The target is a BON domain-containing protein from the Terrabacteria group.

Target sequence: MSDQHVLPEEQGQPDLYEIRIKGHLNDRWTPWFEGLTIILEDDGNTLLTGPVVDQAALHGLLKKVRDLGVPLISLIRVTPSTTKETTNHETP

The starting design is a helical minibinder of 90 residues: SSSSLVEKLVLKLLTAILKLAFGFDNGKLSKEEVKKKIKEIEKKIDDAKELSKEIKKFLKDLLKAVKKAVDNGEDAFEAFMKVFSKFFNN

Backbone model:
Amino acid sequence: MSDQHVLPEEQGQPDLYEIRIKGHLNDRWTPWFEGLTIILEDDGNTLLTGPVVDQAALHGLLKKVRDLGVPLISLIRVTPSTTKETTNHETP
Amino acid sequence: SSSSLVEKLVLKLLTAILKLAFGFDNGKLSKEEVKKKIKEIEKKIDDAKELSKEIKKFLKDLLKAVKKAVDNGEDAFEAFMKVFSKFFNN
């Protein structure tokens, strides 16, 4: 039984992840990563980025990356404090 | 801020361990190659003074799970994820 938090900092927001793999991802695999942004980087790598709502989603995503068979370069969790969230909440 | 820096270091080490699991599962790394890299990562964990004993134990538990799966010819990614899920929920 966990304690109840008075100030949950990131409650209600999924974590953002950045996954880099070696090589430019072939278009045929784009549907595998629905909901993510795919960026073909100039250095020849592919960046997959986007929200990951829970552990089951992360597991499925990483399994797809494993199944591609290409080398994983990096896995990064992007916290809101490291991104520019000057509009923290409600910004007109 | 110190927890943010620790989190980034933990994710970097997690990534290194995950790459070993992928490499083994995909036939890119042999059992021997994985075991050598595990020892290298253990050294990096031990040398990381900013990590608590609890976090070091978690990372070593990940390495142990990957090593056991590699020794048994089992799915190393699934072994990694079983241990990883415990920390992720913190």
């Amino acid at each position: 039984m966990s304690d109840q938090h008075v100030l949950p900092e990131e409650q209600g927001q999924p974590d953002l992840y950045e996954i880099r793999i070696k090589g430019h991802l072939n278009d045929r695999w784009t549907p595998w990563f629905e909901g993510l942004t795919i960026i073909l980087e100039d250095d020849g790598n592919t960046l997959l980025t986007g929200p990951v709502v829970d552990q089951a989603a992360l597991h499925g995503l990483l399994k797809k990356v494993r199944d591609l068979g290409v080398p994983l370069i990096s896995l990064i969790r992007v916290t809101p404090s490291t991104t520019k969230e000057t509009t923290n909440h409600e910004t007109p | 801020s110190s927890s943010s820096l620790v989190e980034k270091l933990v994710l970097k080490l997690l990534t290194a361990i995950l790459k070993l699991a992928f490499g083994f599962d995909n036939g890119k790394l042999s059992k021997e190659e994985v075991k050598k890299k595990i020892k290298e990562i253990e050294k990096k964990i031990d040398d990381a003074k900013e990590l608590s004993k609890e976090i070091k134990k978690f990372l070593k538990d990940l390495l142990k799970a990957v090593k056991k799966a590699v020794d048994n010819g089992e799915d190393a990614f699934e072994a990694f994820m079983k241990v990883f899920s415990k920390f992720f929920n913190n």

The site spans a target helix and a neighboring strand. It offers nonpolar side chains such as Leu58, Leu62 and Leu72, bordered by Gln55, His59, Arg66 and Arg77. The binder meets it mainly with helices 1 and 4. Every structure and outcome here is a computed estimate, not a measurement. Each step edits the baseline, the best design so far.

## Step 1: positions 7, 18 and 78

Is predicted binding gained or reduced with E7L/L18H/E78L? Reduced, greatly. In the baseline, binder Glu7 forms a salt bridge with target Arg77, Leu18 rests against target Leu62 and Leu72, and Glu78 hydrogen-bonds to target His59. Leucine can make neither polar link, and histidine brings polarity to an oily patch. Any of these could matter, since the variant cannot be placed reliably.

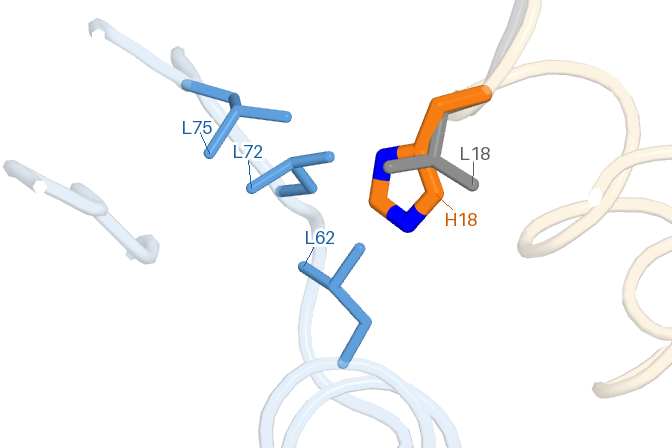
L18H, laid onto the baseline pose near target Leu62, Leu72 and Leu75, with the old side chain gray, the new one orange and target residues blue. The close-ups each come from a single predicted structure, whose polar contacts are dashed; the text counts only contacts that most of the models share.

## Step 2: positions 22 and 78

Does F22Y/E78Q reduce the binder's predicted affinity? Yes, sharply. Binder Phe22 lies against target Val65, Arg66 and Leu72, where an added hydroxyl may be hard to accommodate. Gln78 loses the charge facing target His59 but could still hydrogen-bond. No dependable pose emerges to show which edit matters.

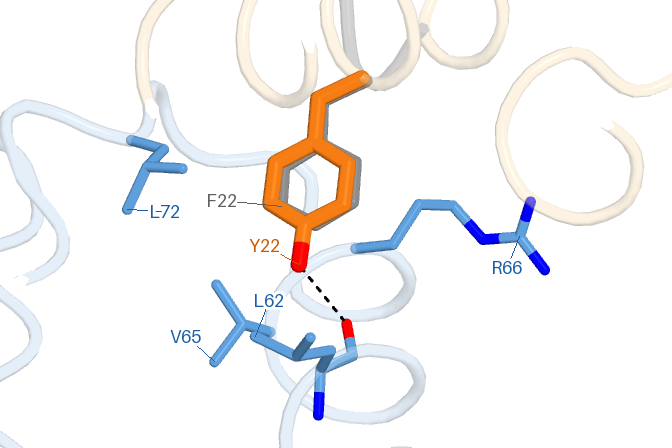
F22Y beside target Leu62, Val65, Arg66 and Leu72.

## Step 3: positions 14 and 89

Gain, loss or no change in modelled binding from L14A/N89G? A large gain. Binder position 14, in helix 1, has no stable target contact before or after, and the new loop glycine only grazes target Gln55. Meanwhile, binder Phe88 moves from target Gln55 to Arg77. Smaller residues may let the binder settle differently, but the contacts do not explain so large an effect. Both edits enter the baseline.

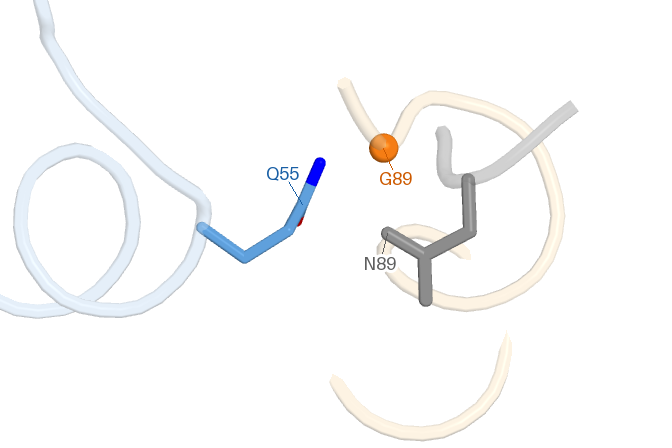
N89G near target Gln55.

## Step 4: positions 7, 11 and 22

What's the predicted binding verdict on E7V/L11I/F22L? Unfavorable: much weaker binding. Valine cannot keep binder Glu7's salt bridge to target Arg77. Isoleucine reshapes binder Leu11, which touches target Ile76 and Arg77, and leucine offers less surface than the Phe22 ring. The complex becomes too uncertain to read, though keeping side chains nonpolar may not be enough if their shapes change.

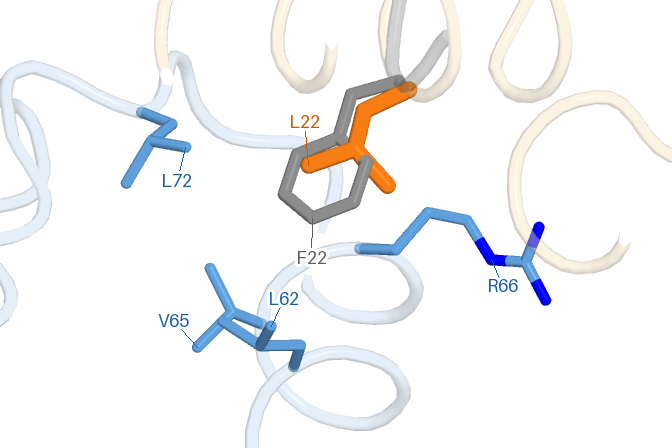
F22L, laid onto the baseline pose beside target Leu62, Val65, Arg66 and Leu72.

## Step 5: positions 19, 84 and 88

Is K19R/F84K/F88G predicted to give a stronger binder, a weaker binder or no change? A far weaker binder. Binder Arg19 trades lysine's packing against target Leu72 for a hydrogen bond to its backbone. In helix 4, Lys84 merely brushes target Gln55 and Leu58, and Gly88 gives up the ring's contact with target Arg77. Binder Glu7's salt bridge also goes. Losing two aromatic rings plausibly outweighs the new bond.

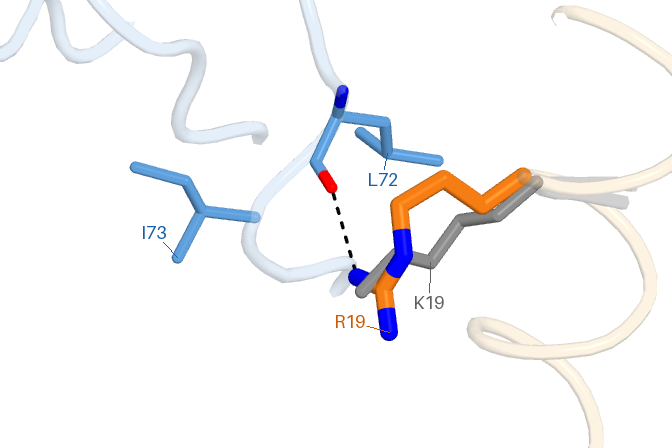
K19R beside target Leu72 and Ile73.

## Step 6: positions 7, 22 and 78

Is computed binding gained or reduced with E7D/F22L/E78D? Reduced, by a wide margin. Both binder acids keep their charge but have less reach toward target Arg77 and His59, and the model finds no convincing placement. F22L also appears in step 4, which casts suspicion on losing the ring against target Val65 and Leu72 without proving it responsible.

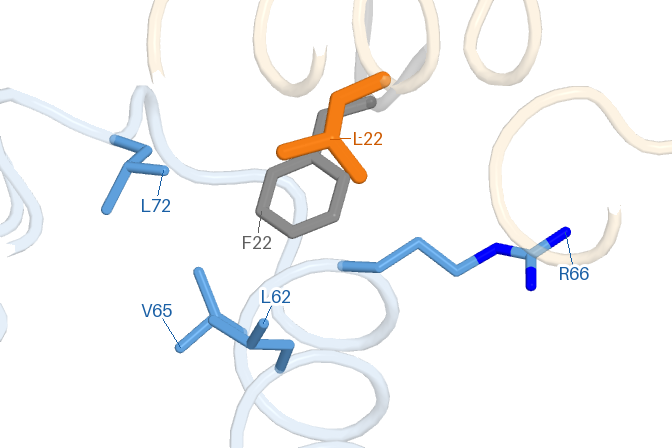
F22L among target Leu62, Val65, Arg66 and Leu72.

## Step 7: positions 77, 78 and 89

Does F77Y/E78D/G89A reduce predicted affinity? Yes, heavily. Binder Tyr77 keeps phenylalanine's packing against target His59, Leu62, Lys63 and Arg66 and adds hydrogen bonds to the backbone of His59 and Lys63. However, binder Asp78 now only skims target His59, and Ala89 loses glycine's faint touch on target Gln55, which binder Phe88 regains. These changes do not clearly explain the drop, but extra hydrogen bonds evidently guarantee nothing.

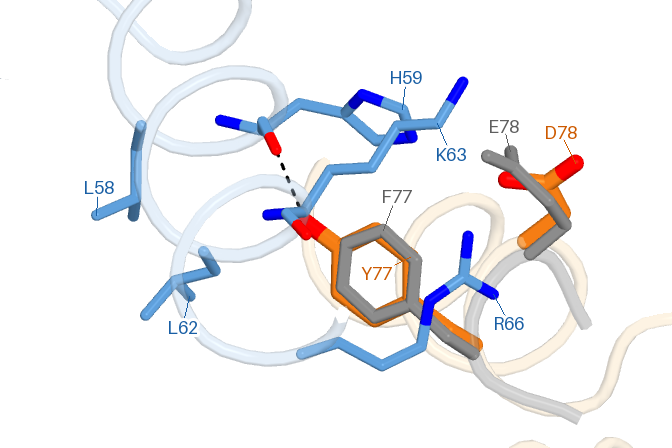
F77Y/E78D beside target Leu58, His59, Leu62, Lys63 and Arg66.

## Step 8: positions 25 and 85

Gain, loss or no change in predicted binding from D25R/S85Y? A large loss. Binder Asp25 pairs with target Arg66, so arginine there would turn attraction into repulsion. Binder Ser85 sits against target Gln55, where tyrosine may be too bulky. Both explanations are inferences, as the variant has no trustworthy pose.

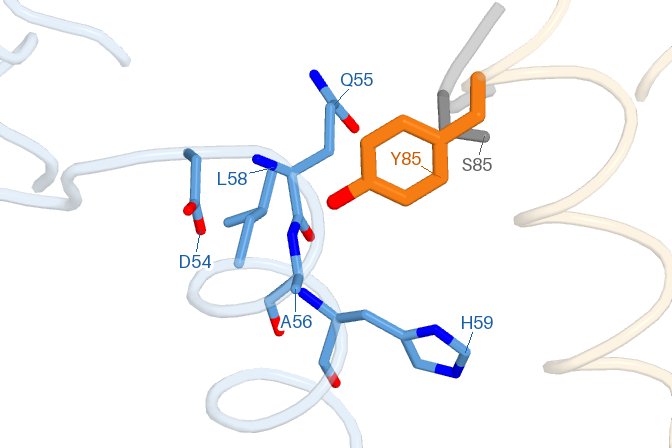
S85Y, laid onto the baseline pose near target Asp54, Gln55, Leu58 and His59.

## Step 9: positions 78 and 90

What's the computed binding verdict on E78Q/N90Y? Unfavorable: weaker binding. Binder Gln78 retains the hydrogen bond to target His59. At the binder's tail, Tyr90 leans on target Asp54, replacing asparagine's glancing contacts with target Asp15, Gln55 and Arg77. The lost charge or the bulkier tail could be the cost. Because E78Q permits a pose here, F22Y looks the likelier disruption in step 2.

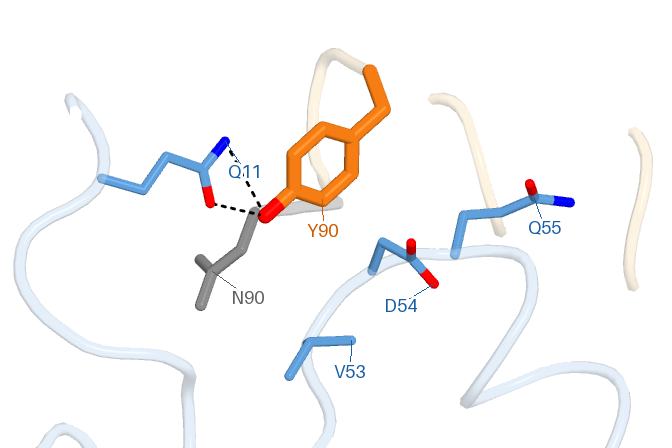
N90Y near target Gln11, Val53, Asp54 and Gln55, with the old binder laid onto the new pose.

## Step 10: positions 15, 28 and 84

Does T15L/K28H/F84I make the modelled binder stronger, weaker or no different? Weaker. Binder Thr15 nestles against target Ser74 and Leu75 and hydrogen-bonds to the Leu75 backbone. Leucine lacks the hydroxyl and makes only light contact. Binder His28 preserves lysine's bond to the backbone of target Gly69, while Ile84 grazes target Gln55 instead of Leu58.

The pose shifts: binder Asn26 reaches target Gly69, but binder Glu7 and Leu11 lose their hold on target Arg77, and Leu11 also leaves Ile76. This suggests that threonine helps align helix 1 with the target strand.

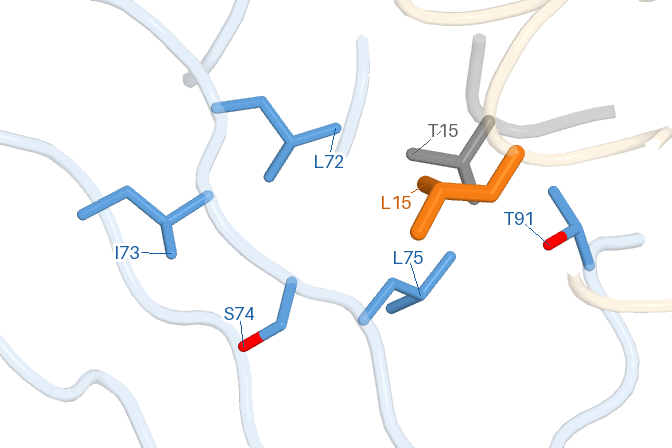
T15L beside target Leu72, Ile73, Ser74 and Leu75.

## Step 11: positions 19, 78 and 89

Is predicted binding gained or reduced with K19F/E78V/G89R? Reduced, severely. A rigid ring replaces the flexible binder lysine lying on target Leu72, and valine cannot hydrogen-bond to target His59 as Glu78 does. Arginine adds bulk and charge to the binder's end loop near target Gln55. The binding arrangement is left unresolved, so these effects cannot be separated.

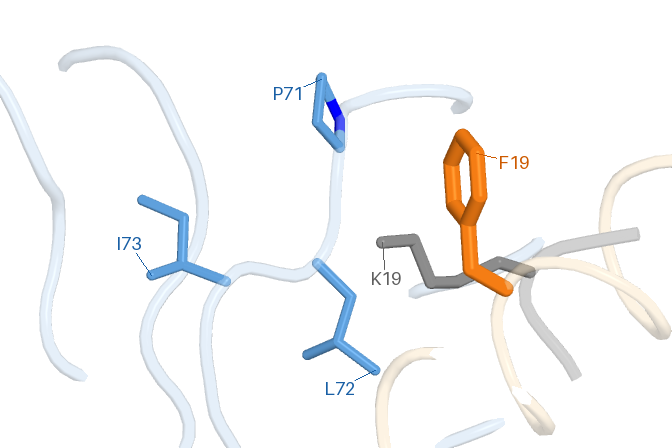
K19F near target Pro71, Leu72 and Ile73.

## Step 12: positions 18, 85 and 88

Does L18R/S85D/F88I reduce expected affinity? Yes, substantially. The edits put one charge where binder Leu18 meets target Leu62 and Leu72, add another beside target Gln55, and remove the ring facing target Arg77. No credible pose results. Burying arginine among leucines is a likely penalty, consistent with the histidine variant in step 1.

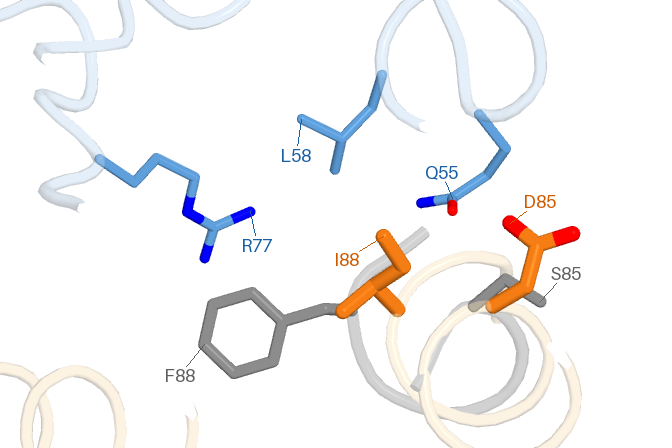
F88I/S85D, laid onto the baseline pose near target Gln55, Leu58 and Arg77.

## Step 13: positions 11, 75 and 88

Gain, loss or no change in computed binding from L11G/D75N/F88M? A steep loss. Binder Gly11 abandons leucine's contacts with target Ile76 and Arg77, and glycine may also loosen helix 1. Binder loop residue Asn75 keeps a hydrogen bond to target Arg66 in place of a salt bridge. Binder Met88 still reaches target Arg77, but Glu7's bridge disappears. Weaker engagement of both target arginines may account for the result.

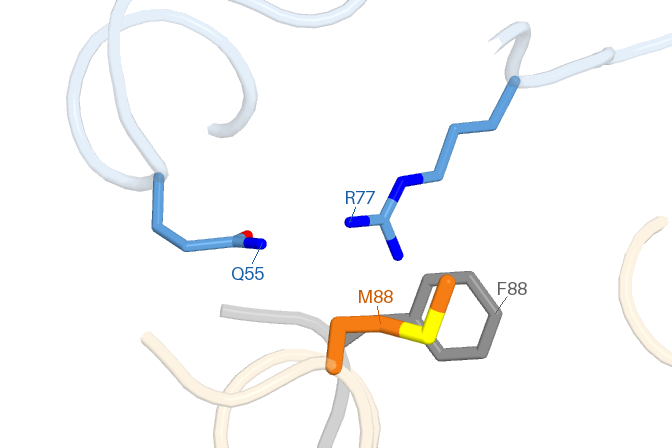
F88M near target Gln55 and Arg77.

## Step 14: positions 15, 78 and 88

What's the modelled binding verdict on T15L/E78L/F88S? Unfavorable: far weaker binding. The two binder leucines cannot supply the side-chain hydrogen bonds to the target's Leu75 backbone and His59, and serine has little surface to offer target Arg77. The model cannot settle on a pose, perhaps because both binding helices lose support together.

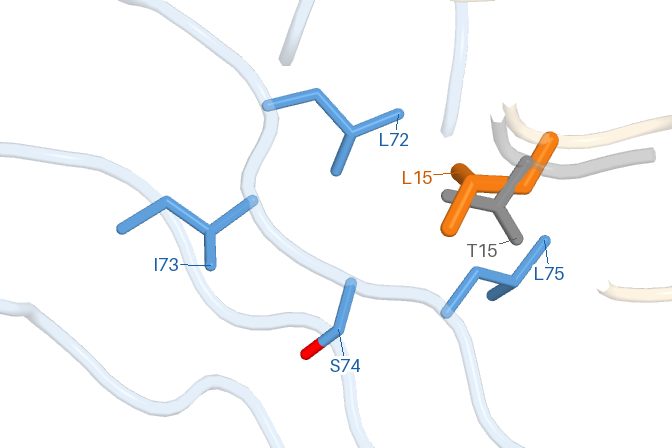
T15L near target Leu72, Ile73, Ser74 and Leu75.

## Step 15: positions 11, 42 and 90

Stronger binder, weaker binder or no change: where does the prediction put L11M/E42K/N90Q? Stronger binder. Binder Met11 settles against target Leu75, whereas leucine touched Ile76 and Arg77. Position 42, in binder helix 2, stays off the interface, and Gln90 drops asparagine's faint contacts. Flexible methionine may fit the strand better, but the charge reversal or the tail could also contribute. All three edits join the baseline.

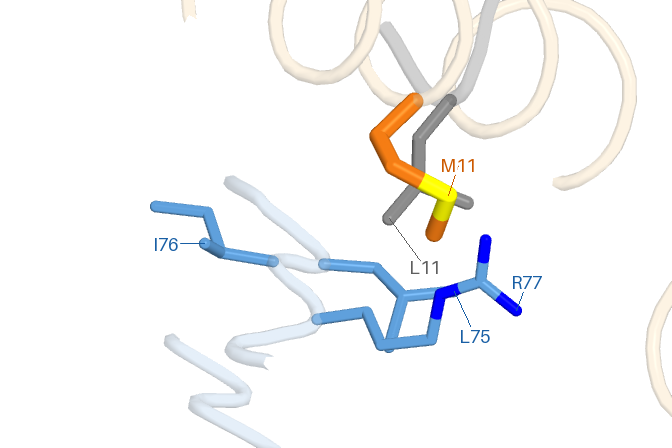
L11M beside target Leu75, Ile76 and Arg77.

## Step 16: positions 18, 78 and 84

Is predicted binding gained or reduced with L18S/E78K/F84Y? Reduced, drastically. Serine is too small and polar to replace binder Leu18 against target Leu62 and Leu72. Lysine reverses the charge facing target His59, and tyrosine adds a hydroxyl to the ring resting on target Leu58. As with the other replacements of Leu18, no reliable complex forms in the model, although companion edits cloud the cause.

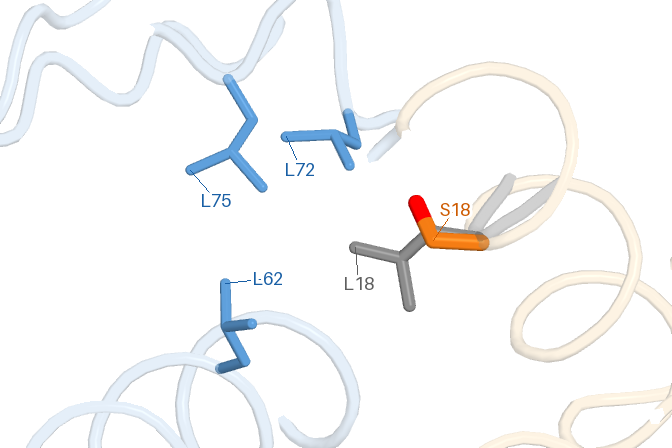
L18S, laid onto the baseline pose near target Leu62, Leu72 and Leu75.

## Step 17: positions 78, 84 and 88

Does E78D/F84W/F88Y reduce predicted affinity? No, it raises it. Binder Trp84 keeps phenylalanine's contact with target Leu58, extends to Leu75 and hydrogen-bonds to Gln55, plausibly because indole combines a broad face with an NH donor. Binder Tyr88 sits against target Arg77, which Phe88 by now only brushes. Binder Asp78 holds the bond to target His59, so aspartate can work here despite steps 6 and 7.

The pose shifts, moving binder Met11 from target Leu75 to Ile76 and Arg77. Binder Phe22 gains contact with target Leu62 as Met81 loses it. No single edit can claim the improvement, and all three are kept.

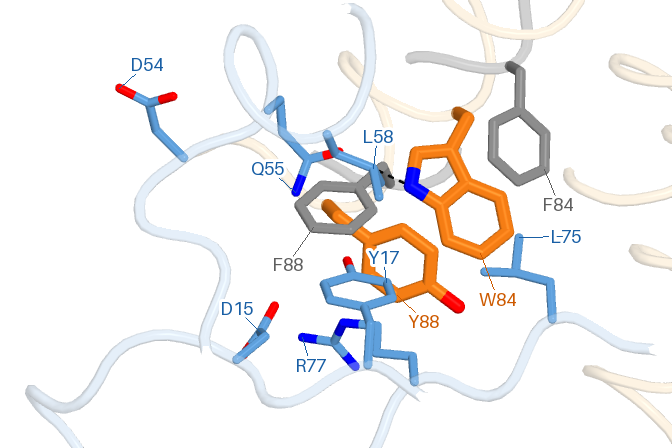
F84W/F88Y among target Tyr17, Gln55, Leu58, Leu75 and Arg77.

## What the target wants

The best design comes from step 17 and carries L11M/L14A/E42K/E78D/F84W/F88Y/N89G/N90Q. It is predicted to bind far better than the start, with a confidently modelled interface.

Final sequence: SSSSLVEKLVMKLATAILKLAFGFDNGKLSKEEVKKKIKEIKKKIDDAKELSKEIKKFLKDLLKAVKKAVDNGEDAFDAFMKVWSKFYGQ

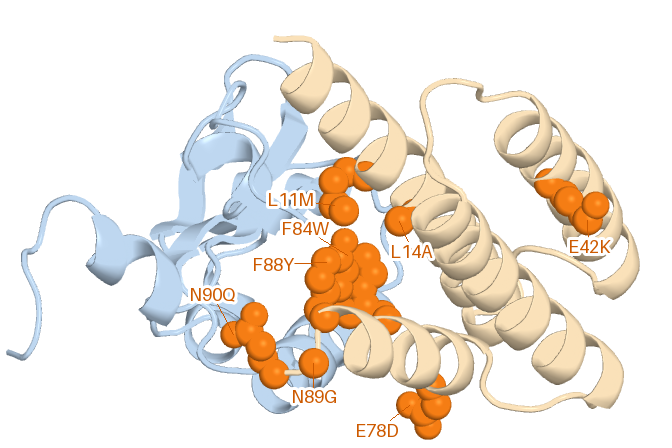
The final complex, with the target pale blue, the binder pale orange and side chains that differ from the start as orange spheres.

Since edits always come in groups, the preferences at single positions are inferences. The predictions favor a nonpolar center, with binder Leu18, Phe22 and Phe77 gathered around target Leu62 and Met81 against target Leu58 and His59. Along the target strand, they favor methionine or leucine at binder position 11 and a small hydrogen-bonding residue, Thr15, at the Leu75 backbone, with binder Lys19 lying on nearby Leu72.

At the edges, they favor acids at binder positions 25 and 75 for target Arg66, whose backbone also bonds to binder Asn26, and an acid at 78 for target His59. Helix 4 does best with tryptophan at 84, a small serine at 85 and an aromatic ring at 88 against target Arg77, followed by glycine at 89.

The predictions argue against polar residues at binder position 18, replacing the phenylalanines at 22 or 77, removing the hydroxyl at 15, stripping the rings from 84 and 88, and placing positive charge opposite target Arg66 or His59.